Our starting design was a 118-residue nanobody, and its target was a DUF4279 domain-containing protein from Acidobacteriota, possibly just one domain of it.

Target sequence: MSHKYTVEFRIYGKSLDPAAVTADLGLEPCRTVNPGTRRADGRLLEGLWAFDGDPSEAFSGSLEEALRFVLDLLHPLKERILAYRTSAHLVWWCGHFQSSFDGGYTLSAAVLGQLSDFGVEFTVDNYFSESEATAE

Starting nanobody: QVKLEESGGGLVQAGGSLRLSCAASGSIFSISSMGWFRQAPGKEREFVADITLSGSDTYYADSVKGRFTIYRDNYKNTVYLQMNSLKPEDTAVYYCNAYVFHNDLDYWGQGTQVTVSS

Modelled complex:
Amino acid sequence: MSHKYTVEFRIYGKSLDPAAVTADLGLEPCRTVNPGTRRADGRLLEGLWAFDGDPSEAFSGSLEEALRFVLDLLHPLKERILAYRTSAHLVWWCGHFQSSFDGGYTLSAAVLGQLSDFGVEFTVDNYFSESEATAE
Amino acid sequence: QVKLEESGGGLVQAGGSLRLSCAASGSIFSISSMGWFRQAPGKEREFVADITLSGSDTYYADSVKGRFTIYRDNYKNTVYLQMNSLKPEDTAVYYCNAYVFHNDLDYWGQGTQVTVSS
């Protein structure tokens, strides 16, 4: 049984145009939503630009390594990225996919320092997958 | 454990007002767009109103615009729906919804009945 991690940096907001973000930053997102997109149930979605850098599967076993990968790609653009705070919301959105109840992750002081320097809210969402675990 | 608890439903005469409340537990409120949906007998659940996490941007179904107002109190982890100028067509079970944008998951309350008499 293994634990897997994903890391996304997200920019989102009512008027956020993800194509414009891609053009501005020169980075290819892993997921976008155009503002004003309507779900089948009628809910109106905000614009979304989500970036993971298309990581190797080798990074999926370590939150530390996945964060370093994305941080290294975003660091040269930090000031341009942070400028979006005036019109949008920014977040580190990490997934923790658990196939067992035990386990966790360690973040080095170096990575914690880089996250603090970036100054964007950090979120880890924990998922327990029934396809990889026996409920009984 | 996510819980959404609606309150404030009831019977009201046409032209009257009600305020629905939905208290959200734990961290779900701070990461969600909050909204209201409704379901009348024999009909599919339909969108009513939504307020985004990004702070006060609101969306309304055309059938309720100008009559209903959604707002959130982040201190109380509560979203409200002020319903004015109620019509018999507004009769439905109203469901609170928390939409977690990043993973496209919805959380639902148990629903509260609103009945508008003519």

Every structure and outcome here was computed, not measured. Numbering runs sequentially along each chain rather than by an antibody scheme.

The nanobody gripped the target's Arg43 with framework Phe47, Asp50 in CDR2, and Asn97 and Tyr99 in CDR3. Further along CDR3, Phe101 and His102 lay on a strand surface bearing the target's Tyr12 and Trp93, while Asp104 and Asp106 paired with target Arg39. Each round changed the best design so far, which we'll call the parent.

## Round 1: Gly55Leu and Val100Arg

Neither Gly55 in CDR2 nor Val100 in CDR3 had a steady contact with the target. With both replaced, predicted affinity rose far above the parent's, and the variant became the new parent.

Leu55 still found no partner, but Arg100 formed a salt bridge with target Asp125, the likelier source of the gain. Binder Phe47 and Thr58 also gained backbone hydrogen bonds to target Asp41 and Lys14.

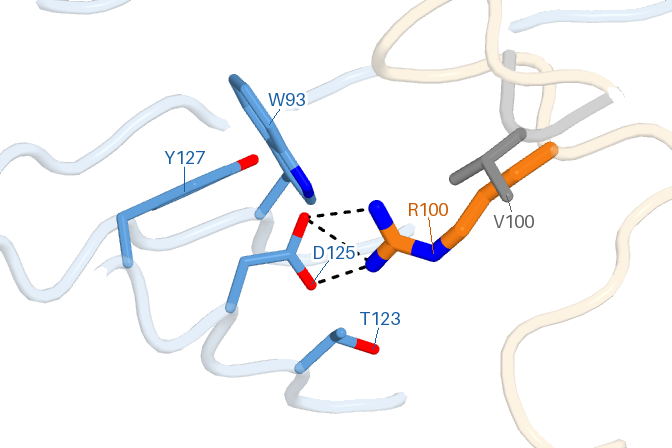
Val100Arg beside target Trp93, Thr123, Asp125 and Tyr127, with the old side chain gray, the new one orange and the target's residues blue. Here and below, any dashes link polar atoms that lie close in one sampled model; the description keeps to bonds found in a majority of the models.

## Round 2: Tyr99Ile and Asp106Asn

In CDR3, Tyr99 rested on target Arg43 and Leu45, and Asp106 paired with both Arg39 and Arg43. For predicted binding, these substitutions were strongly detrimental, and we kept the parent.

Ile99 no longer reached Leu45, Asn106 only grazed Arg39, and the nanobody shifted, losing its backbone bond to target Asp41. Removing a ring and a negative charge together probably loosened the hold on those arginines.

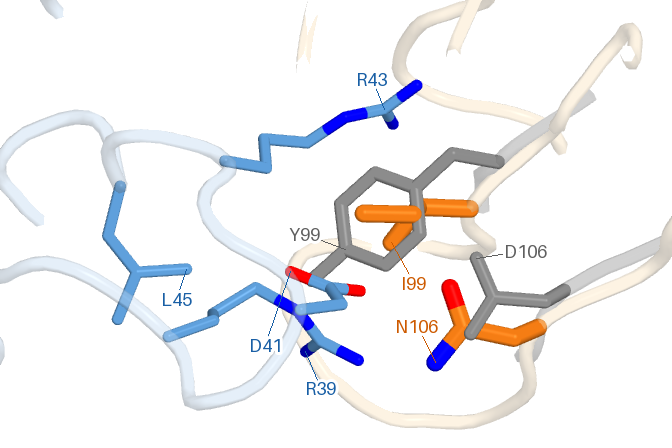
Tyr99Ile and Asp106Asn with target Arg39, Asp41, Arg43 and Leu45.

## Round 3: Leu55Lys and Asp104Glu

Leu55 had no steady partner, while Asp104 formed a salt bridge with target Arg39. The computed consequence for complex formation was a gain, so both substitutions went forward.

Lys55 lay against target Ala88 and hydrogen-bonded to the backbone of Arg85. Glu104, one carbon longer than aspartate, switched to target Arg31. Binder His102 traded target Arg10 for Tyr12 and Val91. Extra reach may have helped at either substituted site.

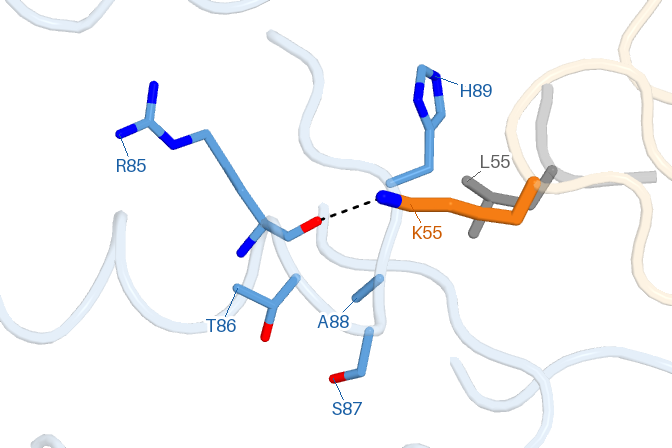
Leu55Lys beside the target stretch from Arg85 to His89.

## Round 4: Lys55Phe, Tyr59Lys, His102Trp and Asp106Gln

All four old residues had partners on the target: Lys55 had Arg85 and Ala88; Tyr59 had Lys14, Leu44 and Glu46; His102 had Tyr12, Val91 and Trp93; and Asp106 had Arg39 and Arg43. Introducing the set sharply decreased predicted affinity, and the parent stayed.

The variant could not be placed reliably on the target. With so many contacts disturbed at once, we couldn't single out a cause.

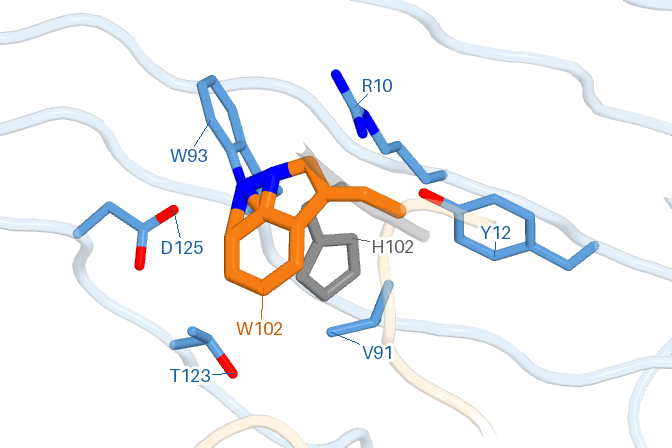
His102Trp among target Arg10, Tyr12, Val91, Trp93 and Asp125.

## Round 5: Ser30Arg and Ile31Ser

These CDR1 neighbours had no lasting contact with the target. The variant's predicted affinity sank far below the parent's, so it was set aside.

Arg30 did form a salt bridge with target Glu121, and Ser31 touched Trp93. But binder Phe47, Thr58 and Tyr59 lost their hydrogen bonds to target Asp41, Lys14 and Glu46. The new contacts may have come at the expense of the fit elsewhere.

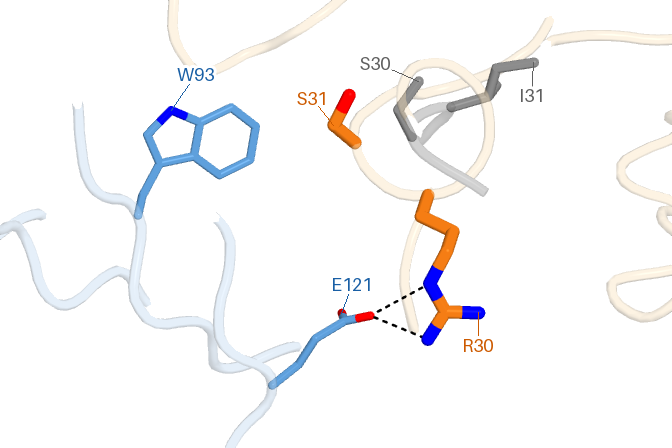
Ser30Arg and Ile31Ser with target Trp93 and Glu121.

## Round 6: Ser30Arg and Ser54Ala

Ser30 was unengaged, and Ser54 in CDR2 sat against target His89. This pairing was predicted to be very harmful to binding, and the parent stood.

No dependable binding geometry emerged, so there were no new contacts to explain the drop.

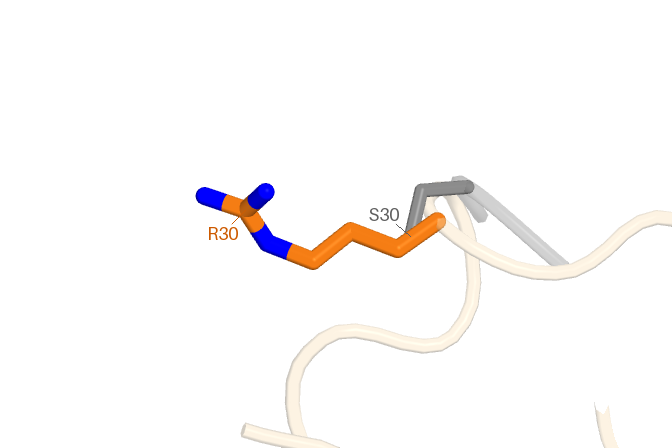
Ser30Arg laid onto the parent's pose, with no target residue near enough to draw.

## Round 7: Arg100Val and Asp106Glu

Arg100 paired with target Asp125, and Asp106 with Arg39 and Arg43. The modelled result was a large loss in complex formation, and neither substitution was kept.

The nanobody's position became uncertain. Valine necessarily gave up the Asp125 salt bridge. Yet the starting design had docked with Val100, so the longer acid at 106 may also have fitted poorly.

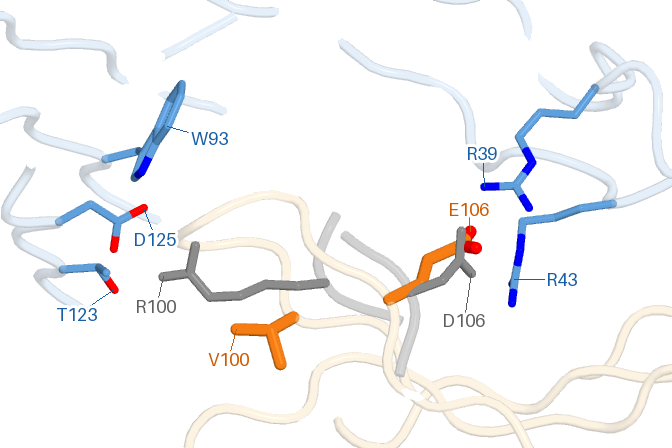
Arg100Val and Asp106Glu laid onto the parent's pose, with target Arg39, Arg43, Trp93 and Asp125.

## Round 8: Arg100Gln and Glu104Leu

Here the old residues formed two CDR3 salt bridges, Arg100 with target Asp125 and Glu104 with target Arg31. Introducing neutral side chains greatly decreased expected affinity, and the parent remained.

Again there was no trustworthy placement. Charge pairing probably helped position this loop, though we couldn't say which bridge mattered more.

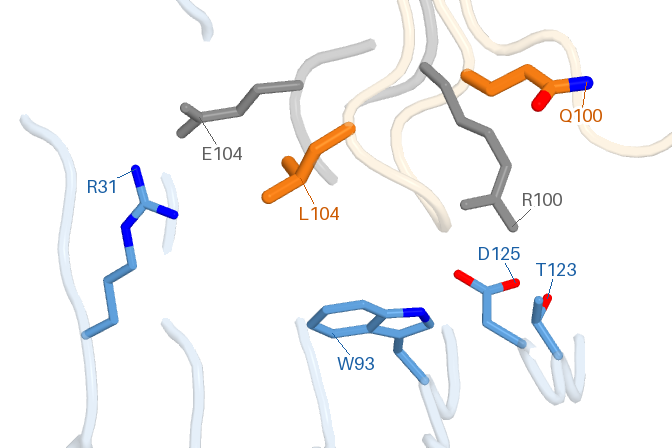
Arg100Gln and Glu104Leu laid onto the parent's pose, with target Arg31, Trp93 and Asp125.

## Round 9: Ser30Arg, Ile31Ser, Lys55Leu and Ser56Gly

Of these four residues, only Lys55 steadily touched the target, at Arg85 and Ala88. The variant's predicted affinity climbed above the parent's, and all four substitutions were carried forward.

Arg30 paired with target Glu121 and lay against His89, to which Ser31 now hydrogen-bonded. Leu55 kept the Ala88 contact, Gly56 made none, and binder Ser33 gained a hydrogen bond to target Arg43.

Notice that the same CDR1 pair had fared badly in round 5. The difference lay at positions 55 and 56, where leucine and a flexible glycine perhaps let both loops settle together.

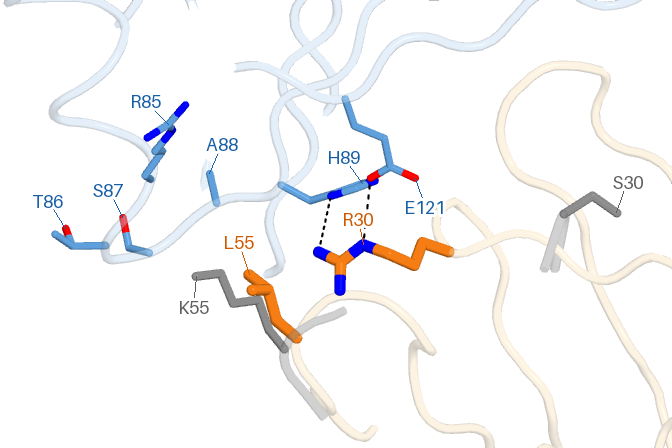
Ser30Arg and Lys55Leu with target Ser87, Ala88, His89 and Glu121.

## Round 10: Tyr59Asn and Asn103Lys

Tyr59 spanned target Lys14, Leu44 and Glu46, while Asn103 merely brushed Asp125 and Tyr127. For computed binding, the pair was detrimental, and it was dropped.

Asn59 hydrogen-bonded to Lys14 and kept Leu44 but missed Glu46, and Lys103 leaned on Tyr127. Binder His102 lost target Val91, and Asp106 lost its bridge to Arg43. A small amide may have been a poor replacement for the broad ring.

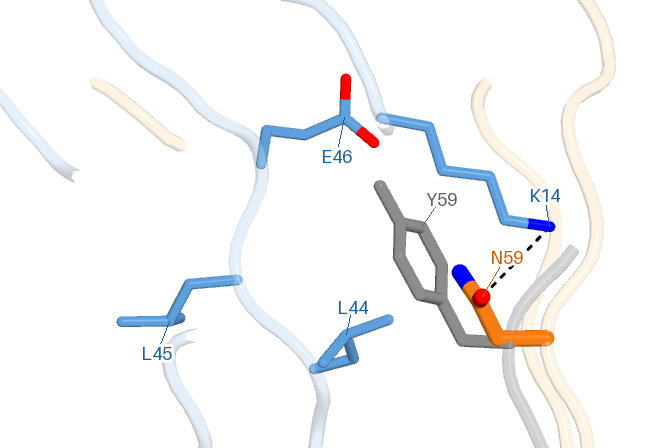
Tyr59Asn with target Lys14, Leu44, Leu45 and Glu46.

## Round 11: Ser54His and His102Glu

Ser54 touched target His89, and His102 hydrogen-bonded to Tyr12 while nestling against Val91 and Trp93. The prediction for the complex was a loss, so the parent held.

His54 kept His89 and added a hydrogen bond to target Glu46, but Glu102 retained only Trp93. A carboxylate probably suited this largely hydrophobic patch poorly, especially with target Asp125 nearby.

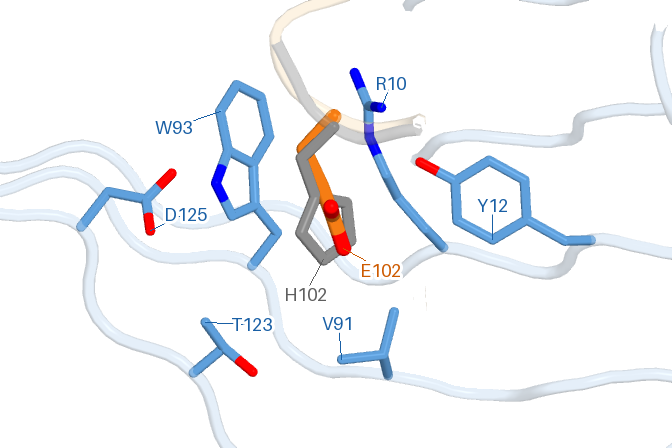
His102Glu with target Tyr12, Val91, Trp93 and Asp125.

## Round 12: Thr52Arg and His102Leu

Thr52 in CDR2 rested on target Glu46, and His102 on Tyr12, Val91 and Trp93. Introducing these substitutions lowered predicted affinity steeply, and we stayed with the parent.

Arg52 made a salt bridge with Glu46, but Leu102 held only Trp93. Binder Ser31 and Ser54 lost target His89, and Ser33 lost Arg43. The bulky arginine may have displaced its neighbours, adding to the losses at 102.

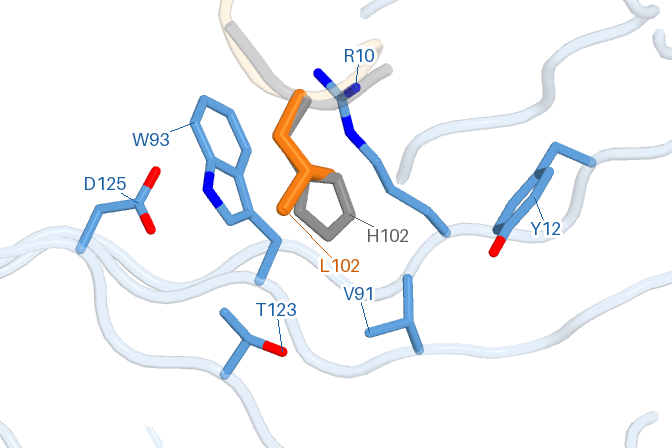
His102Leu with target Arg10, Tyr12, Val91 and Trp93.

## Round 13: Tyr99Trp and Phe101Tyr

Tyr99 lay on target Arg43 and Leu45, and Phe101 on Tyr12 and Glu46. With both enlarged, affinity was predicted to fall below the parent's, and the variant was not kept.

Both rings kept their partners, with Trp99 also reaching target Arg39 and Tyr101 hydrogen-bonding to Glu46. However, binder Asp106 lost its salt bridge to Arg43, perhaps crowded by the tryptophan.

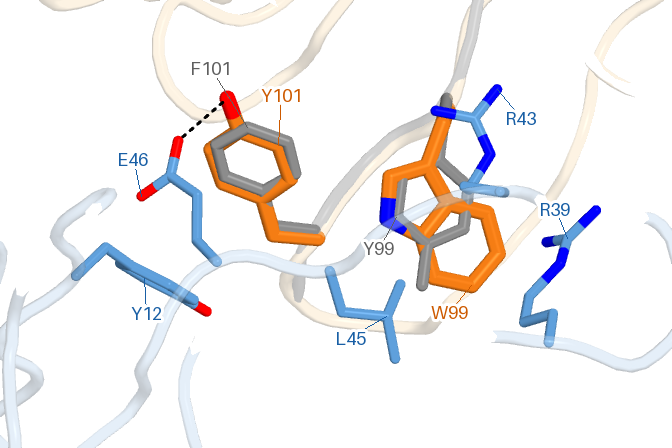
Tyr99Trp and Phe101Tyr with target Tyr12, Arg39, Arg43, Leu45 and Glu46.

## Round 14: Arg30Trp, Tyr59Arg, Tyr99Phe and Glu104Met

Arg30 and Glu104 formed salt bridges with target Glu121 and Arg31. Tyr59 covered target Lys14, Leu44 and Glu46, and Tyr99 covered Arg43 and Leu45. For modelled binding, the combination was highly unfavorable, and the parent stayed.

Trp30 simply touched Glu121, Met104 hardly engaged, and Arg59 held only Leu44, although Phe99 kept its partners and added Arg39. The backbone bond to target Asp41 also went. Losing two charge pairs probably contributed.

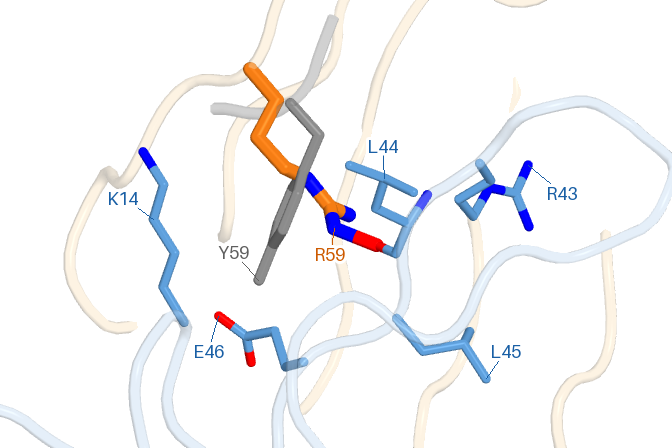
Tyr59Arg with target Lys14, Arg43, Leu44 and Glu46.

## Round 15: Tyr59Arg and Asp106Leu

Tyr59 again started on target Lys14, Leu44 and Glu46, and Asp106 on Arg39 and Arg43. The computed effect on complex formation was a heavy loss, leaving the parent in place.

The binding arrangement could not be pinned down. Removing an acid and adding a base plausibly worked against this positively charged part of the target.

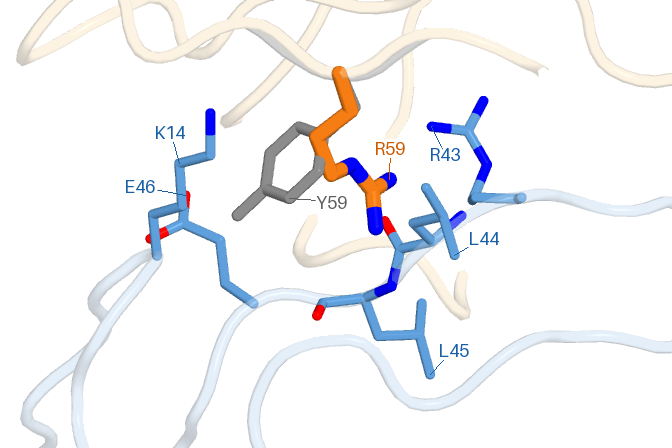
Tyr59Arg laid onto the parent's pose, with target Lys14, Arg43, Leu44 and Glu46.

## Round 16: Arg30Phe, Asp57Tyr, Thr58Leu and His102Val

Arg30 engaged target His89 and Glu121, and His102 engaged Tyr12, Val91 and Trp93. Asp57 and Thr58 both contacted target Lys14, with Asp57 also near the like charge of Glu46. Introducing all four substitutions left predicted affinity about unchanged, and we retained the parent.

Phe30 scarcely touched Glu121, but binder Ser31 now hydrogen-bonded to it. Tyr57 removed the charge repulsion and bonded to the backbone of target Ser87, while Leu58 preserved the backbone bond to Lys14. Val102 lost Tyr12 but kept Val91 and Trp93, and its backbone bonded to target Arg10. Gains and losses apparently balanced.

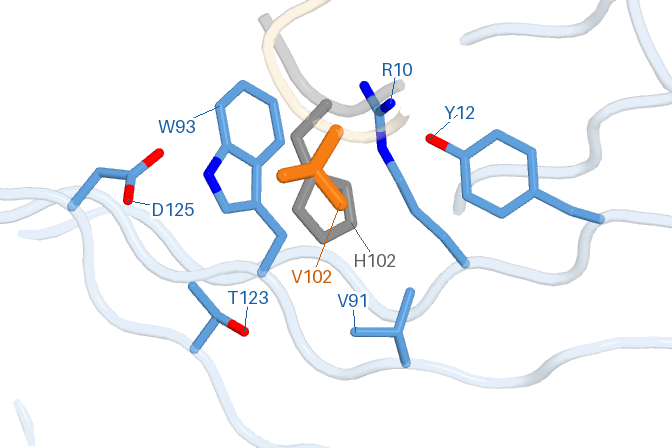
His102Val with target Arg10, Tyr12, Val91 and Trp93.

## Round 17: Arg30Lys and Asn97His

Arg30 lay against target His89 and paired with Glu121, while Asn97 hydrogen-bonded to Arg43. The variant's expected affinity slipped below the parent's, and it was not adopted.

Lys30 touched Glu121 without a salt bridge, and His97 only skimmed Arg43. Binder Phe37 and Asp106 lost Arg43 too, suggesting that the larger ring disturbed the cluster around it.

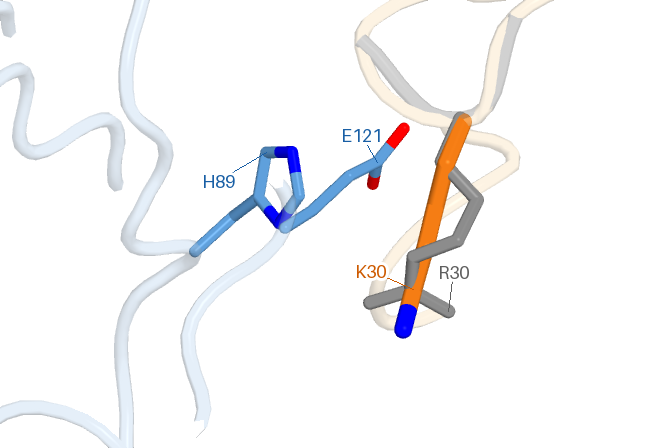
Arg30Lys with target His89 and Glu121.

## What this target wants

The best design came from round 9. It carried Ser30Arg, Ile31Ser, Gly55Leu, Ser56Gly, Val100Arg and Asp104Glu, and was predicted to bind far better than the start, with a confidently modelled interface.

Final nanobody: QVKLEESGGGLVQAGGSLRLSCAASGSIFRSSSMGWFRQAPGKEREFVADITLSLGDTYYADSVKGRFTIYRDNYKNTVYLQMNSLKPEDTAVYYCNAYRFHNELDYWGQGTQVTVSS

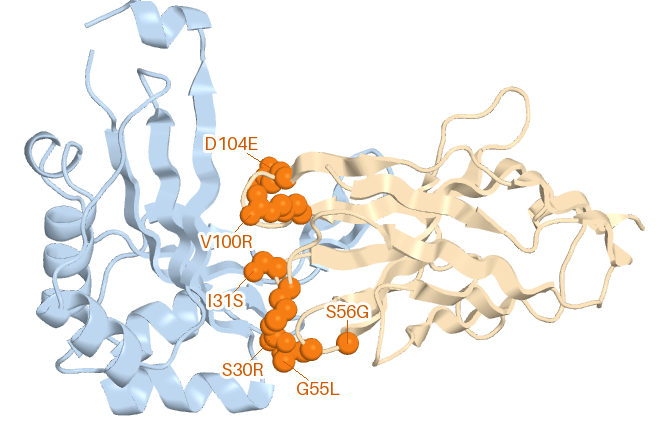
The whole final complex, with the target pale blue, the binder pale orange and the side chains that differ from the start as orange spheres.

Substitutions always came in groups, so these preferences are inferences. The predictions favor surrounding target Arg43 with the binder's acidic Asp50 and Asp106, small polar Ser33 and Asn97, and aromatic Phe37, Phe47 and Tyr99. They also favor complementary charges on either side, with binder Arg100 facing target Asp125 and Glu104 facing Arg31.

The preferred packing residues were Tyr59 across target Lys14, Leu44 and Glu46, Phe101 on Tyr12, and His102 on Val91 and Trp93. Valine at 102 was tolerated in one combination that kept both those contacts. Binder Arg30 and Ser31 suited target Glu121 and His89, but only alongside Leu55 and Gly56.

The predictions argue against replacing binder Asp106, Arg100 or Tyr59, neutralizing Glu104, or enlarging positions 97 and 99 beside target Arg43. They also warn against buying a new salt bridge at the cost of established contacts, such as the backbone bonds to target Asp41 and Lys14.